Researcher: The target is bacterial L-ectoine synthase: MIVRTVDDLKGTKRDMRTRNWSSLRFLHREDGMGFTLTDTVLEAGMDQVIWYKNHLEACYCLEGEGTIEELSSGAVYELKPGTLYALNNHDRHRLRVRMRTHLICVFNPALVGGEVHDAEGSYPSA

The starting nanobody, numbered sequentially along its chain, is: EVQLVESGGGLVKPGGSLRLSCAASGFTLSGFLMAWFRQAPGKEREFVSAIRADGSTNYADSVKGRFTISRDNAKNSLYLQMNSLRAEDTAVYYCAAGRPEIDGIEPESVLVWGQGTLVTVSS

Predicted structure:
């Protein structure tokens, strides 16, 4: 059994963050669940193109407001609390958020979680 | 403050070498997809190389075999070793961070940009 809180993750390798994007990785591949679950925040004004060719992703919006665009078709959908989107075809998409947006995201298969092979300040293997 | 800061640019003769460095501050680059882009005068910013958290790398065809990307998570830094430099490699080089596990990083998918460092290859 695994139990983790937000506070357990902050400041660890599972806490991926920049100024305008963050992702708290509750589950990685090493945890054996077969999927990754994240608590993800997009800051207001984020506008990005994203494409996960090796993972399916589904995200559920808890708070916020914006749009998701399916780039293959040009279709645009509202992103608001209670919205789920699922990238079941590895869909290349564009997220635009007007305010701070909080998502719970699931990845299948699981993410490795930033694991780096043991290169100690020398050239890592390419 | 979240930053990427490049260094190591300069003037070099054709056939020469340079090593670019990129230091991350205000965030931990471990786990991110890290990349180098470049922009020559009058051209669009173009992909040079990327390195994933698992150490796998990609290179643009124009630099393959001459450039080597690497990262040092303990120093929170990204590097680009540039060998056999050519005049067409003259550009401002930018360090970039993208979301983990994205395939094919594009300028529109970059989370954090560096300020750039100028590389000039001229005889």
């Amino acid at each position: 059994m695994i139990v983790r809180t937000v506070d357990d993750l902050k400041g660890t390798k599972r806490d991926m963050r920049t100024r305008n994007w963050s992702s708290l990785r509750f589950l990685h591949r090493e945890d054996g669940m077969g999927f990754t679950l994240t608590d993800t925040v997009l800051e207001a004004g984020m506008d990005q193109v994203i494409w996960y060719k090796n993972h399916l992703e589904a995200c559920y919006c808890l708070e916020g407001e914006g749009t998701i665009e399916e780039l293959s078709s040009g279709a645009v959908y509202e992103l608001k609390p209670g919205t789920l989107y699922a990238l079941n075809n590895h869909d290349r998409h564009r997220l635009r958020v007007r305010m701070r947006t909080h998502l719970i995201c699931v990845f299948n298969p699981a993410l490795v979680g930033g694991e780096v092979h043991d290169a100690e300040g020398s050239y890592p293997s390419a | 403050e979240v930053q990427l800061v490049e260094s190591g640019g300069g003037l070099v003769k054709p056939g020469g070498s340079l090593r670019l460095s990129c230091a991350a501050s205000g965030f931990t680059l471990s786990g991110f997809l890290m990349a180098w882009f470049r922009q020559a005068p009058g051209k669009e910013r173009e992909f040079v190389s990327a390195i994933r958290a698992d150490g796998s790398t990609n290179y643009a065809d124009s630099v393959k075999g001459r450039f080597t990307i690497s990262r040092d998570n303990a120093k929170n830094s990204l590097y680009l070793q540039m060998n056999s430099l050519r005049a067409e490699d003259t550009a401002v080089y930018y360090c970039a961070a993208g979301r983990p596990e994205i395939d094919g990083i594009e300028p529109e998918s970059v989370l954090v940009w560096g300020q750039g460092t100028l590389v000039t290859v001229s005889s």

Modeller: All structures and outcomes here are computed predictions, not laboratory measurements.

Researcher: What does P100->N in the binder's CDR3 do?

Modeller: It gives a poorer predicted binder. P100 rests against target M16 and W21, while the mutant has no reliable placement. A polar, more flexible asparagine probably suits those nonpolar side chains less well than the proline ring does.

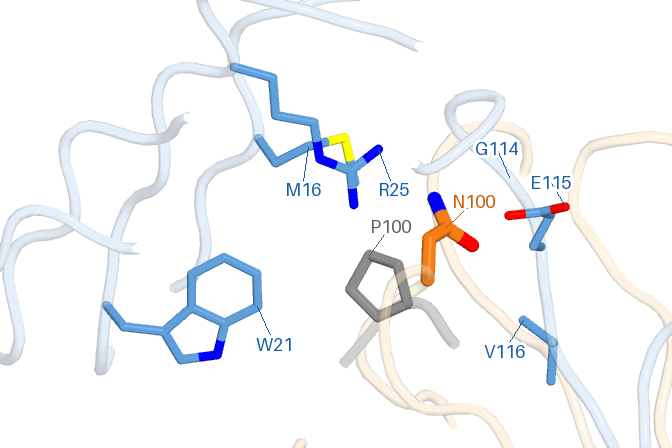
P100->N near target M16 and W21, with the old side chain gray, the new one orange and target residues blue. In every panel, a dashed line is a polar contact in that particular model; a bond that most other predictions lack is treated as absent in the text.

Researcher: And D54->Y, in CDR2?

Modeller: That mutant is a far poorer predicted binder. D54 only grazes target E115 and H117, and the tyrosine's position is uncertain, so the contacts don't explain so large a drop.

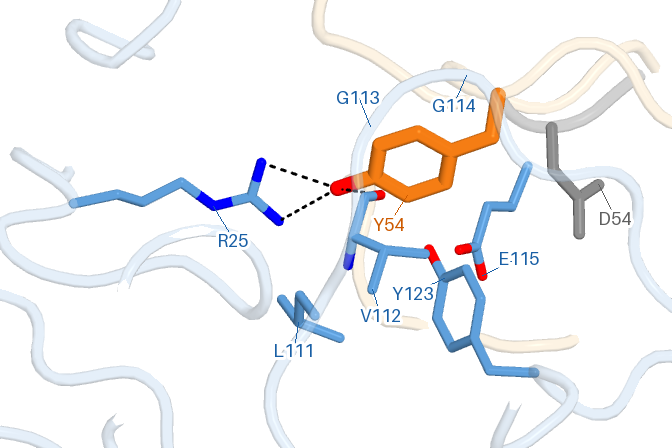
D54->Y beside target G114, E115 and Y123.

Researcher: Back in CDR3, what about I102->G?

Modeller: The result is a poorer predicted binder. I102 lies against target Y52. The mutant's contacts are unclear, but glycine has no side chain to cover that aromatic ring, and it may also loosen the loop.

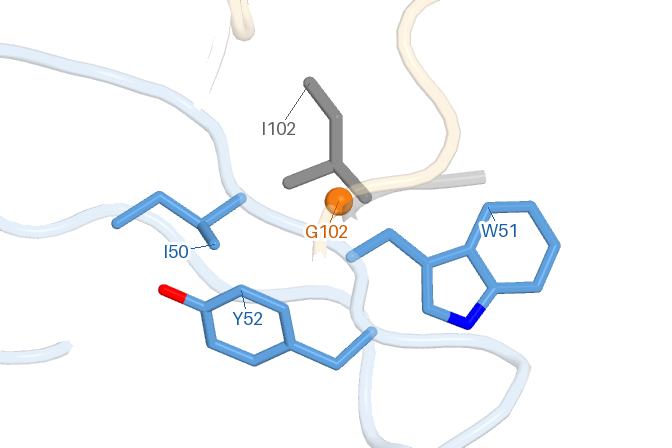
I102->G with target I50, W51 and Y52.

Researcher: How does I102->P compare with the starting design?

Modeller: It is a much poorer predicted binder, with no dependable pose. Proline could disturb the contact with target Y52 and also restrict the backbone just where the next binder residue, D103, makes a main-chain hydrogen bond with target W51.

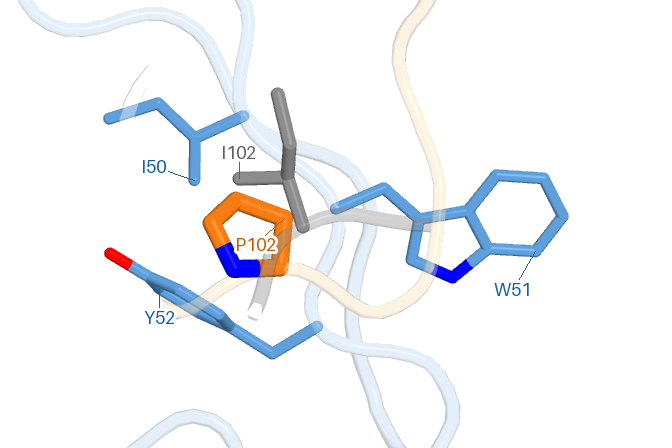
I102->P with target I50, W51 and Y52.

Researcher: What happens with A53->W/R99->P?

Modeller: Together they make a far poorer predicted binder. In CDR2, A53 touches target G114; in CDR3, R99 lies along target W21 and I50 and hydrogen-bonds to Q48. The mutant cannot be placed with confidence. Tryptophan may crowd a close approach and proline may distort CDR3, but the pair doesn't separate those effects.

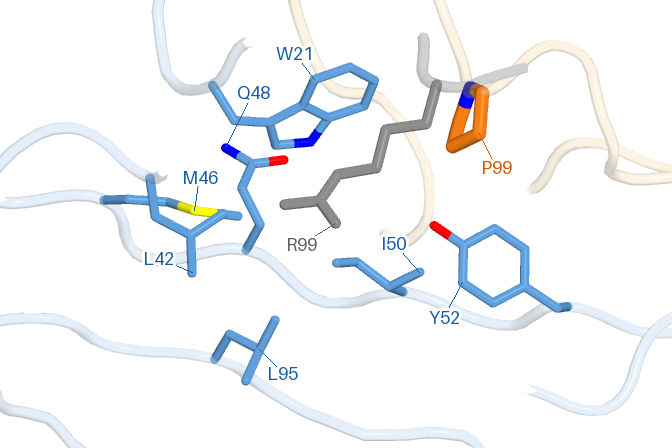
The R99->P change among target W21, Q48 and I50.

Researcher: And S30->F/L111->V?

Modeller: This too is a far poorer predicted binder, of uncertain pose. S30 in CDR1 has no lasting target contact, whereas binder L111 in CDR3 nestles against target T18 and W21. The shorter valine might fail to reach them, though the added phenylalanine could also be responsible.

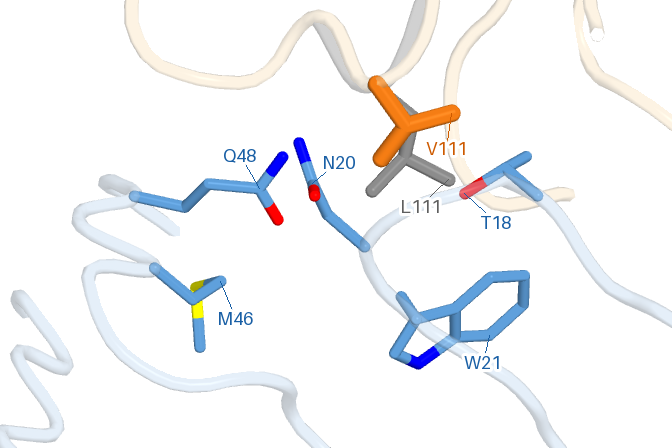
The binder's L111->V change near target T18, W21 and Q48.

Researcher: What does D103->S do in CDR3?

Modeller: It yields a better predicted binder and becomes the working design. Serine keeps the main-chain hydrogen bond with target W51, the bond to the K53 backbone and the packing against K53. The hydrogen bonds to target N54 go, the pose shifts, and binder E1 loses its salt bridge to target R19. Those losses don't explain a gain; perhaps a neutral side chain is easier than a charged one to withdraw from water here.

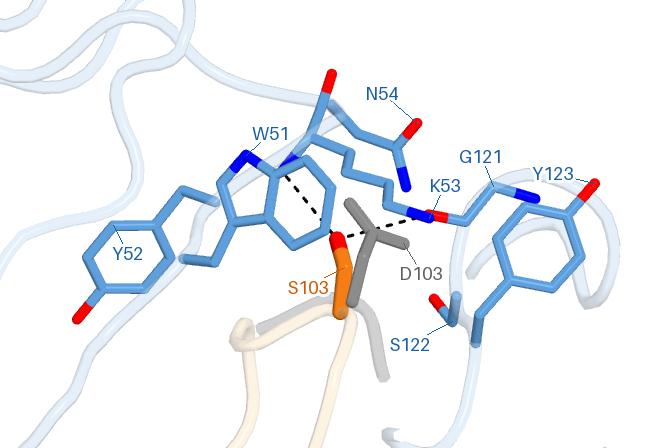
D103->S beside target W51, K53 and N54.

Researcher: With S103 in place, what about R99->P alone?

Modeller: It makes a far poorer predicted binder, with no trustworthy placement. Proline probably cannot match the arginine's reach toward target W21, I50 and Q48, and may bend the loop. This change could therefore account for the earlier result with A53->W, whose own effect stays unknown.

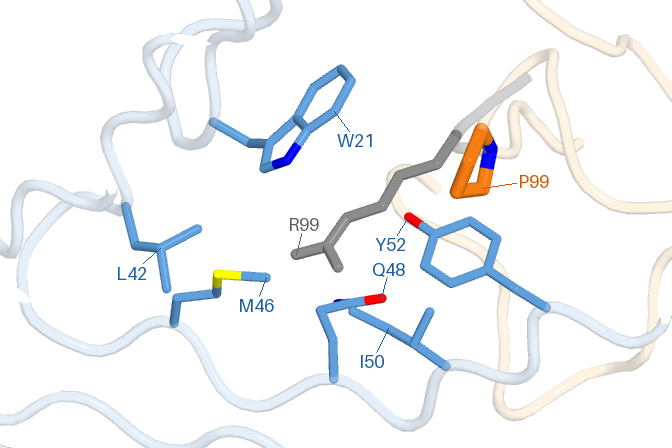
R99->P near target W21, Q48, I50 and Y52.

Researcher: How does V112->K fare, at the end of CDR3?

Modeller: The mutant is a much poorer predicted binder. Binder V112 sits against target T18, and where lysine would lie is unresolved. A long, charged chain seems a poor substitute for a compact nonpolar one here.

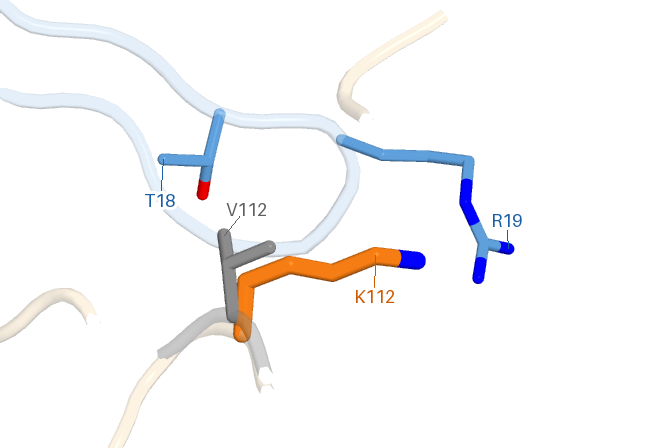
V112->K laid onto the working design's pose, near target T18 and R19.

Researcher: And E101->V, in the same loop?

Modeller: A far poorer predicted binder results. In the working design, E101 forms a salt bridge with target R25 and contacts target Y52 and L111. The mutant's pose is uncertain, but valine lacks the charge for that bridge, which plausibly explains the drop.

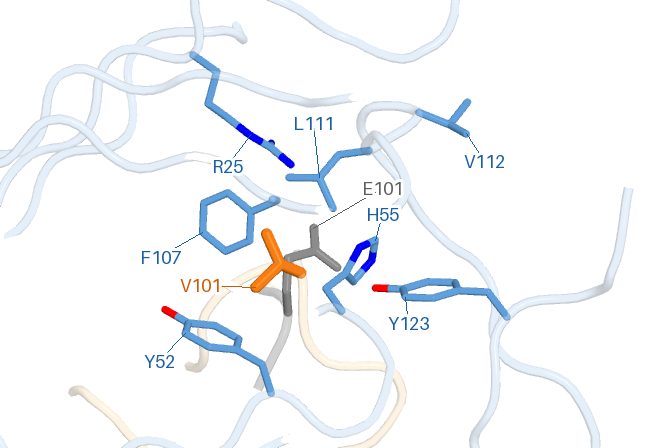
E101->V among target R25, Y52 and L111.

Researcher: What about R52->S/E101->R?

Modeller: That pair is also a far poorer predicted binder, without a clear docking arrangement. R52 in CDR2 leans on target H117, which serine may not reach. Arginine at 101 would replace the acidic partner of target R25 with a like charge. Repulsion is plausible, though either change could contribute.

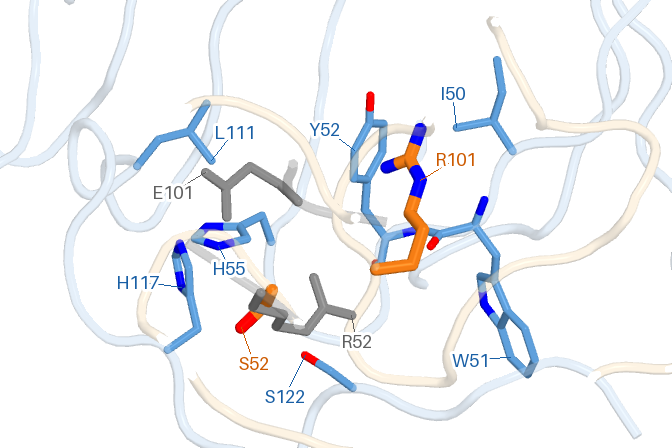
R52->S/E101->R laid onto the working design's pose, with target Y52, L111 and H117.

Researcher: What does N58->T do in CDR2?

Modeller: It is about as good a predicted binder as the working design, which keeps N58. Asparagine only brushes target A119 and threonine makes no consistent contact, so little seems to be lost or gained.

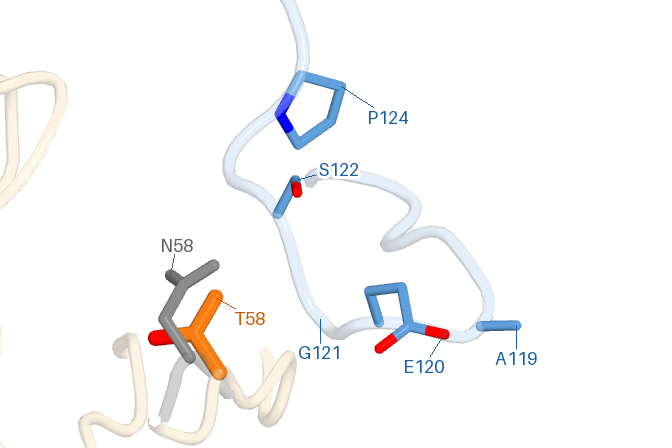
N58->T near target A119, E120 and S122.

Researcher: And P100->M/G104->F, both in CDR3?

Modeller: They produce a much poorer predicted binder whose contacts cannot be assigned reliably. In the working design, P100 meets target M16 and G104 just skims target Y123. Proline's rigidity and glycine's freedom to turn may both shape the loop, and phenylalanine may need too much room. Neither change is isolated.

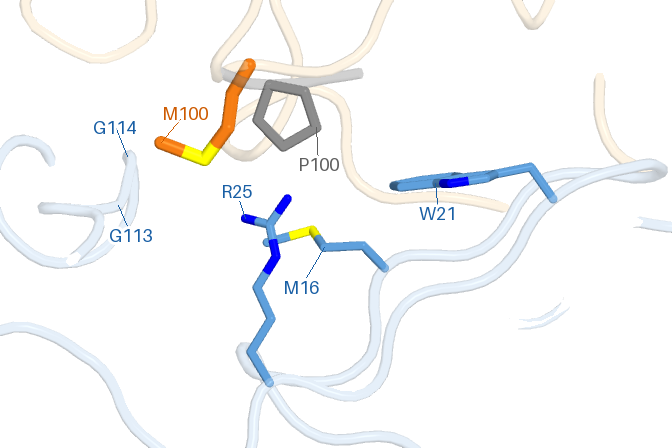
The P100->M change near target M16, W21 and R25.

Researcher: What comes of V112->Y?

Modeller: It is a far poorer predicted binder, with no convincing pose. Since both tyrosine and lysine fare badly in place of valine, I infer that the spot against target T18 favors a compact nonpolar side chain.

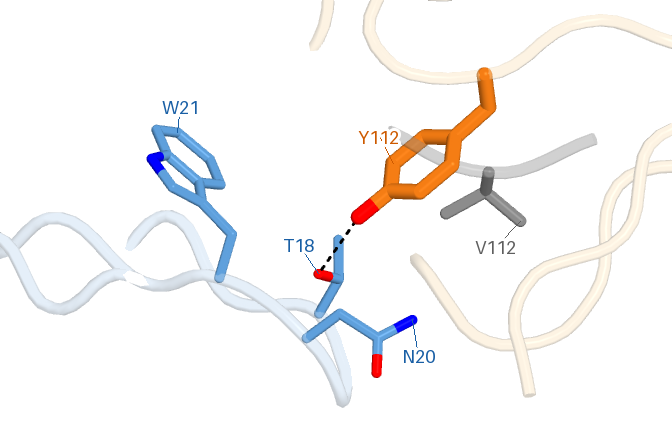
V112->Y beside target T18, N20 and W21.

Researcher: How about N58->H?

Modeller: This one is a better predicted binder, so H58 joins S103 in the working design. In place of asparagine's glancing contact with target A119, histidine packs against target Y123. Its aromatic ring probably offers the tyrosine a surface that asparagine and threonine cannot.

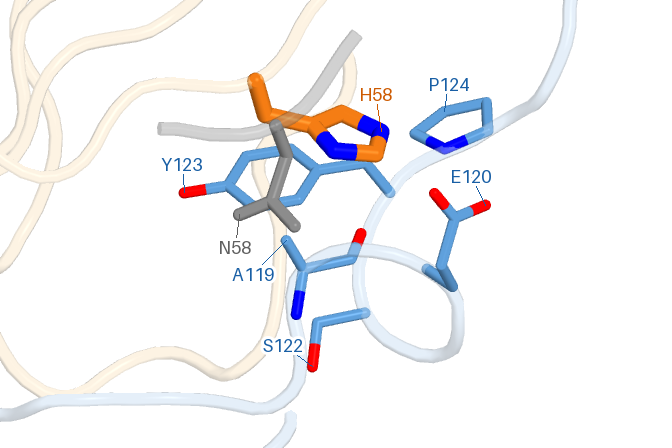
N58->H with target A119, Y123 and P124.

Researcher: From there, what does R52->L/S109->Y do?

Modeller: It gives a far poorer predicted binder, and its placement is doubtful. Binder R52 now hydrogen-bonds to target H117 and Y123 while resting on H117, and leucine's side chain cannot make such bonds. S109 in CDR3 bonds through its backbone to target Q48; tyrosine could in principle keep that bond, but its bulk might move the loop. The cause could be either or both.

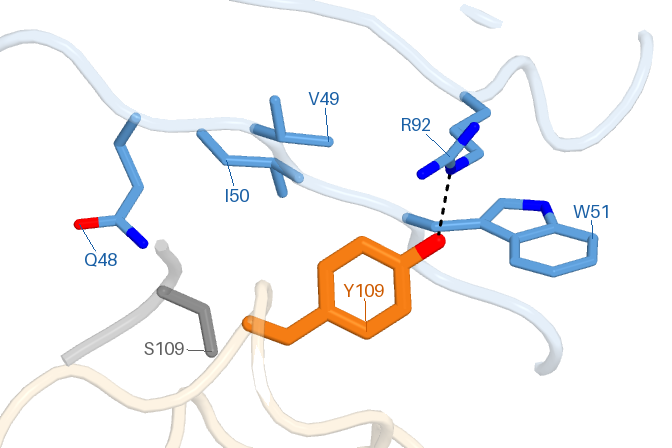
The S109->Y change near target Q48, V49 and R92.

Researcher: And S103->I/S109->R?

Modeller: The mutant is a much poorer predicted binder, with its contacts unresolved. Binder S103 hydrogen-bonds to the backbone of target W51 and K53, and S109 to target Q48. A branched, nonpolar isoleucine may suit that polar setting badly, or the large, charged arginine may interfere. Neither can be singled out.

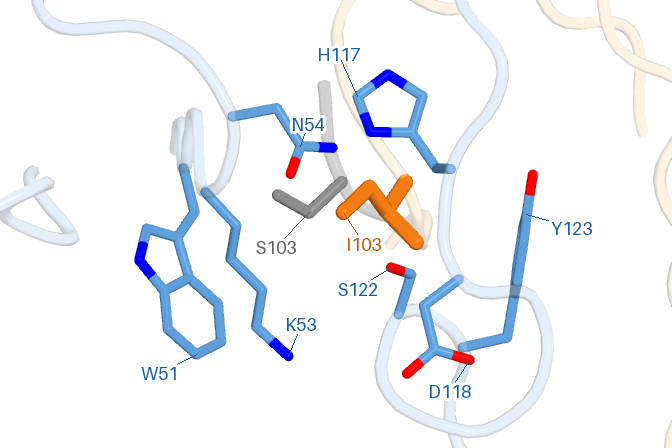
The S103->I change laid onto the working design's pose, near target W51, K53 and N54.

Researcher: What about R99->I/S103->N?

Modeller: That is a better predicted binder, and both changes are kept. I99 gives up arginine's hydrogen bond to target Q48, but retains the packing against W21 and I50 and adds Y52. N103 keeps the main-chain bond with target W51 and the contact with K53, while losing the bond to the K53 backbone. Elsewhere, binder L111 gains a contact with target Q48, and binder S109 loses its bond to it. Isoleucine may suit its hydrophobic surroundings better than arginine does, but the gain belongs to the pair.

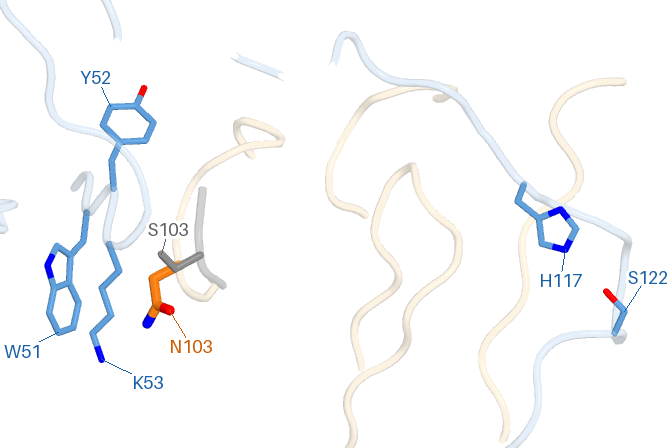
The S103->N change beside target W51, Y52 and K53.

Researcher: Which design is best overall?

Modeller: The one carrying N58->H/R99->I/D103->N relative to the start. It is a far better predicted binder than the starting design, and its interface is modelled with moderate confidence: EVQLVESGGGLVKPGGSLRLSCAASGFTLSGFLMAWFRQAPGKEREFVSAIRADGSTHYADSVKGRFTISRDNAKNSLYLQMNSLRAEDTAVYYCAAGIPEINGIEPESVLVWGQGTLVTVSS

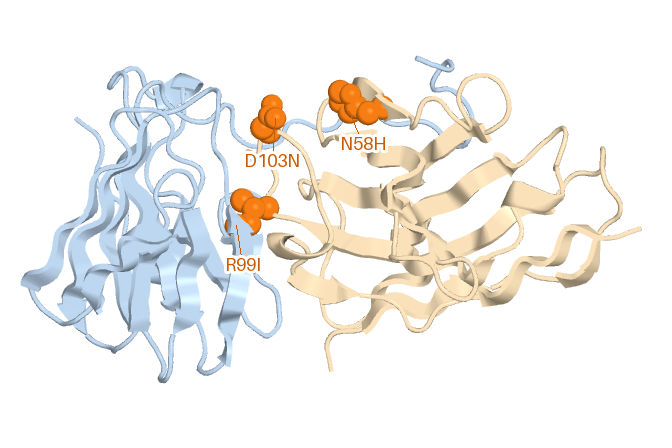
The final complex, with the target pale blue, the binder pale orange and the side chains that differ from the start as orange spheres.

Researcher: So what does this target want from a binder?

Modeller: The predictions favor an interface carried mainly by CDR3, with nonpolar side chains covering target M16, T18, W21, I50 and Y52. Binder I99, P100, I102, L111 and V112 supply these, joined by V2, F27 and F32, which are never varied here. An acidic residue is favored at binder 101, opposite target R25, and binder E106 pairs with target R92.

Backbone hydrogen bonds tie binder 103, 108 and 110 to target W51, V49 and Q48, respectively. A small, neutral, polar side chain appears to suit 103, although asparagine is seen only alongside I99. In CDR2, histidine is favored at 58, against target Y123.

In the binder, the predictions argue against proline at 99 or 102, glycine at 102, asparagine at 100, loss of the acid at 101, tyrosine at 54, and lysine or tyrosine at 112. Keeping binder R52, L111 and the small residues at 30, 53, 104 and 109 is the cautious choice, since the evidence there comes only from paired changes.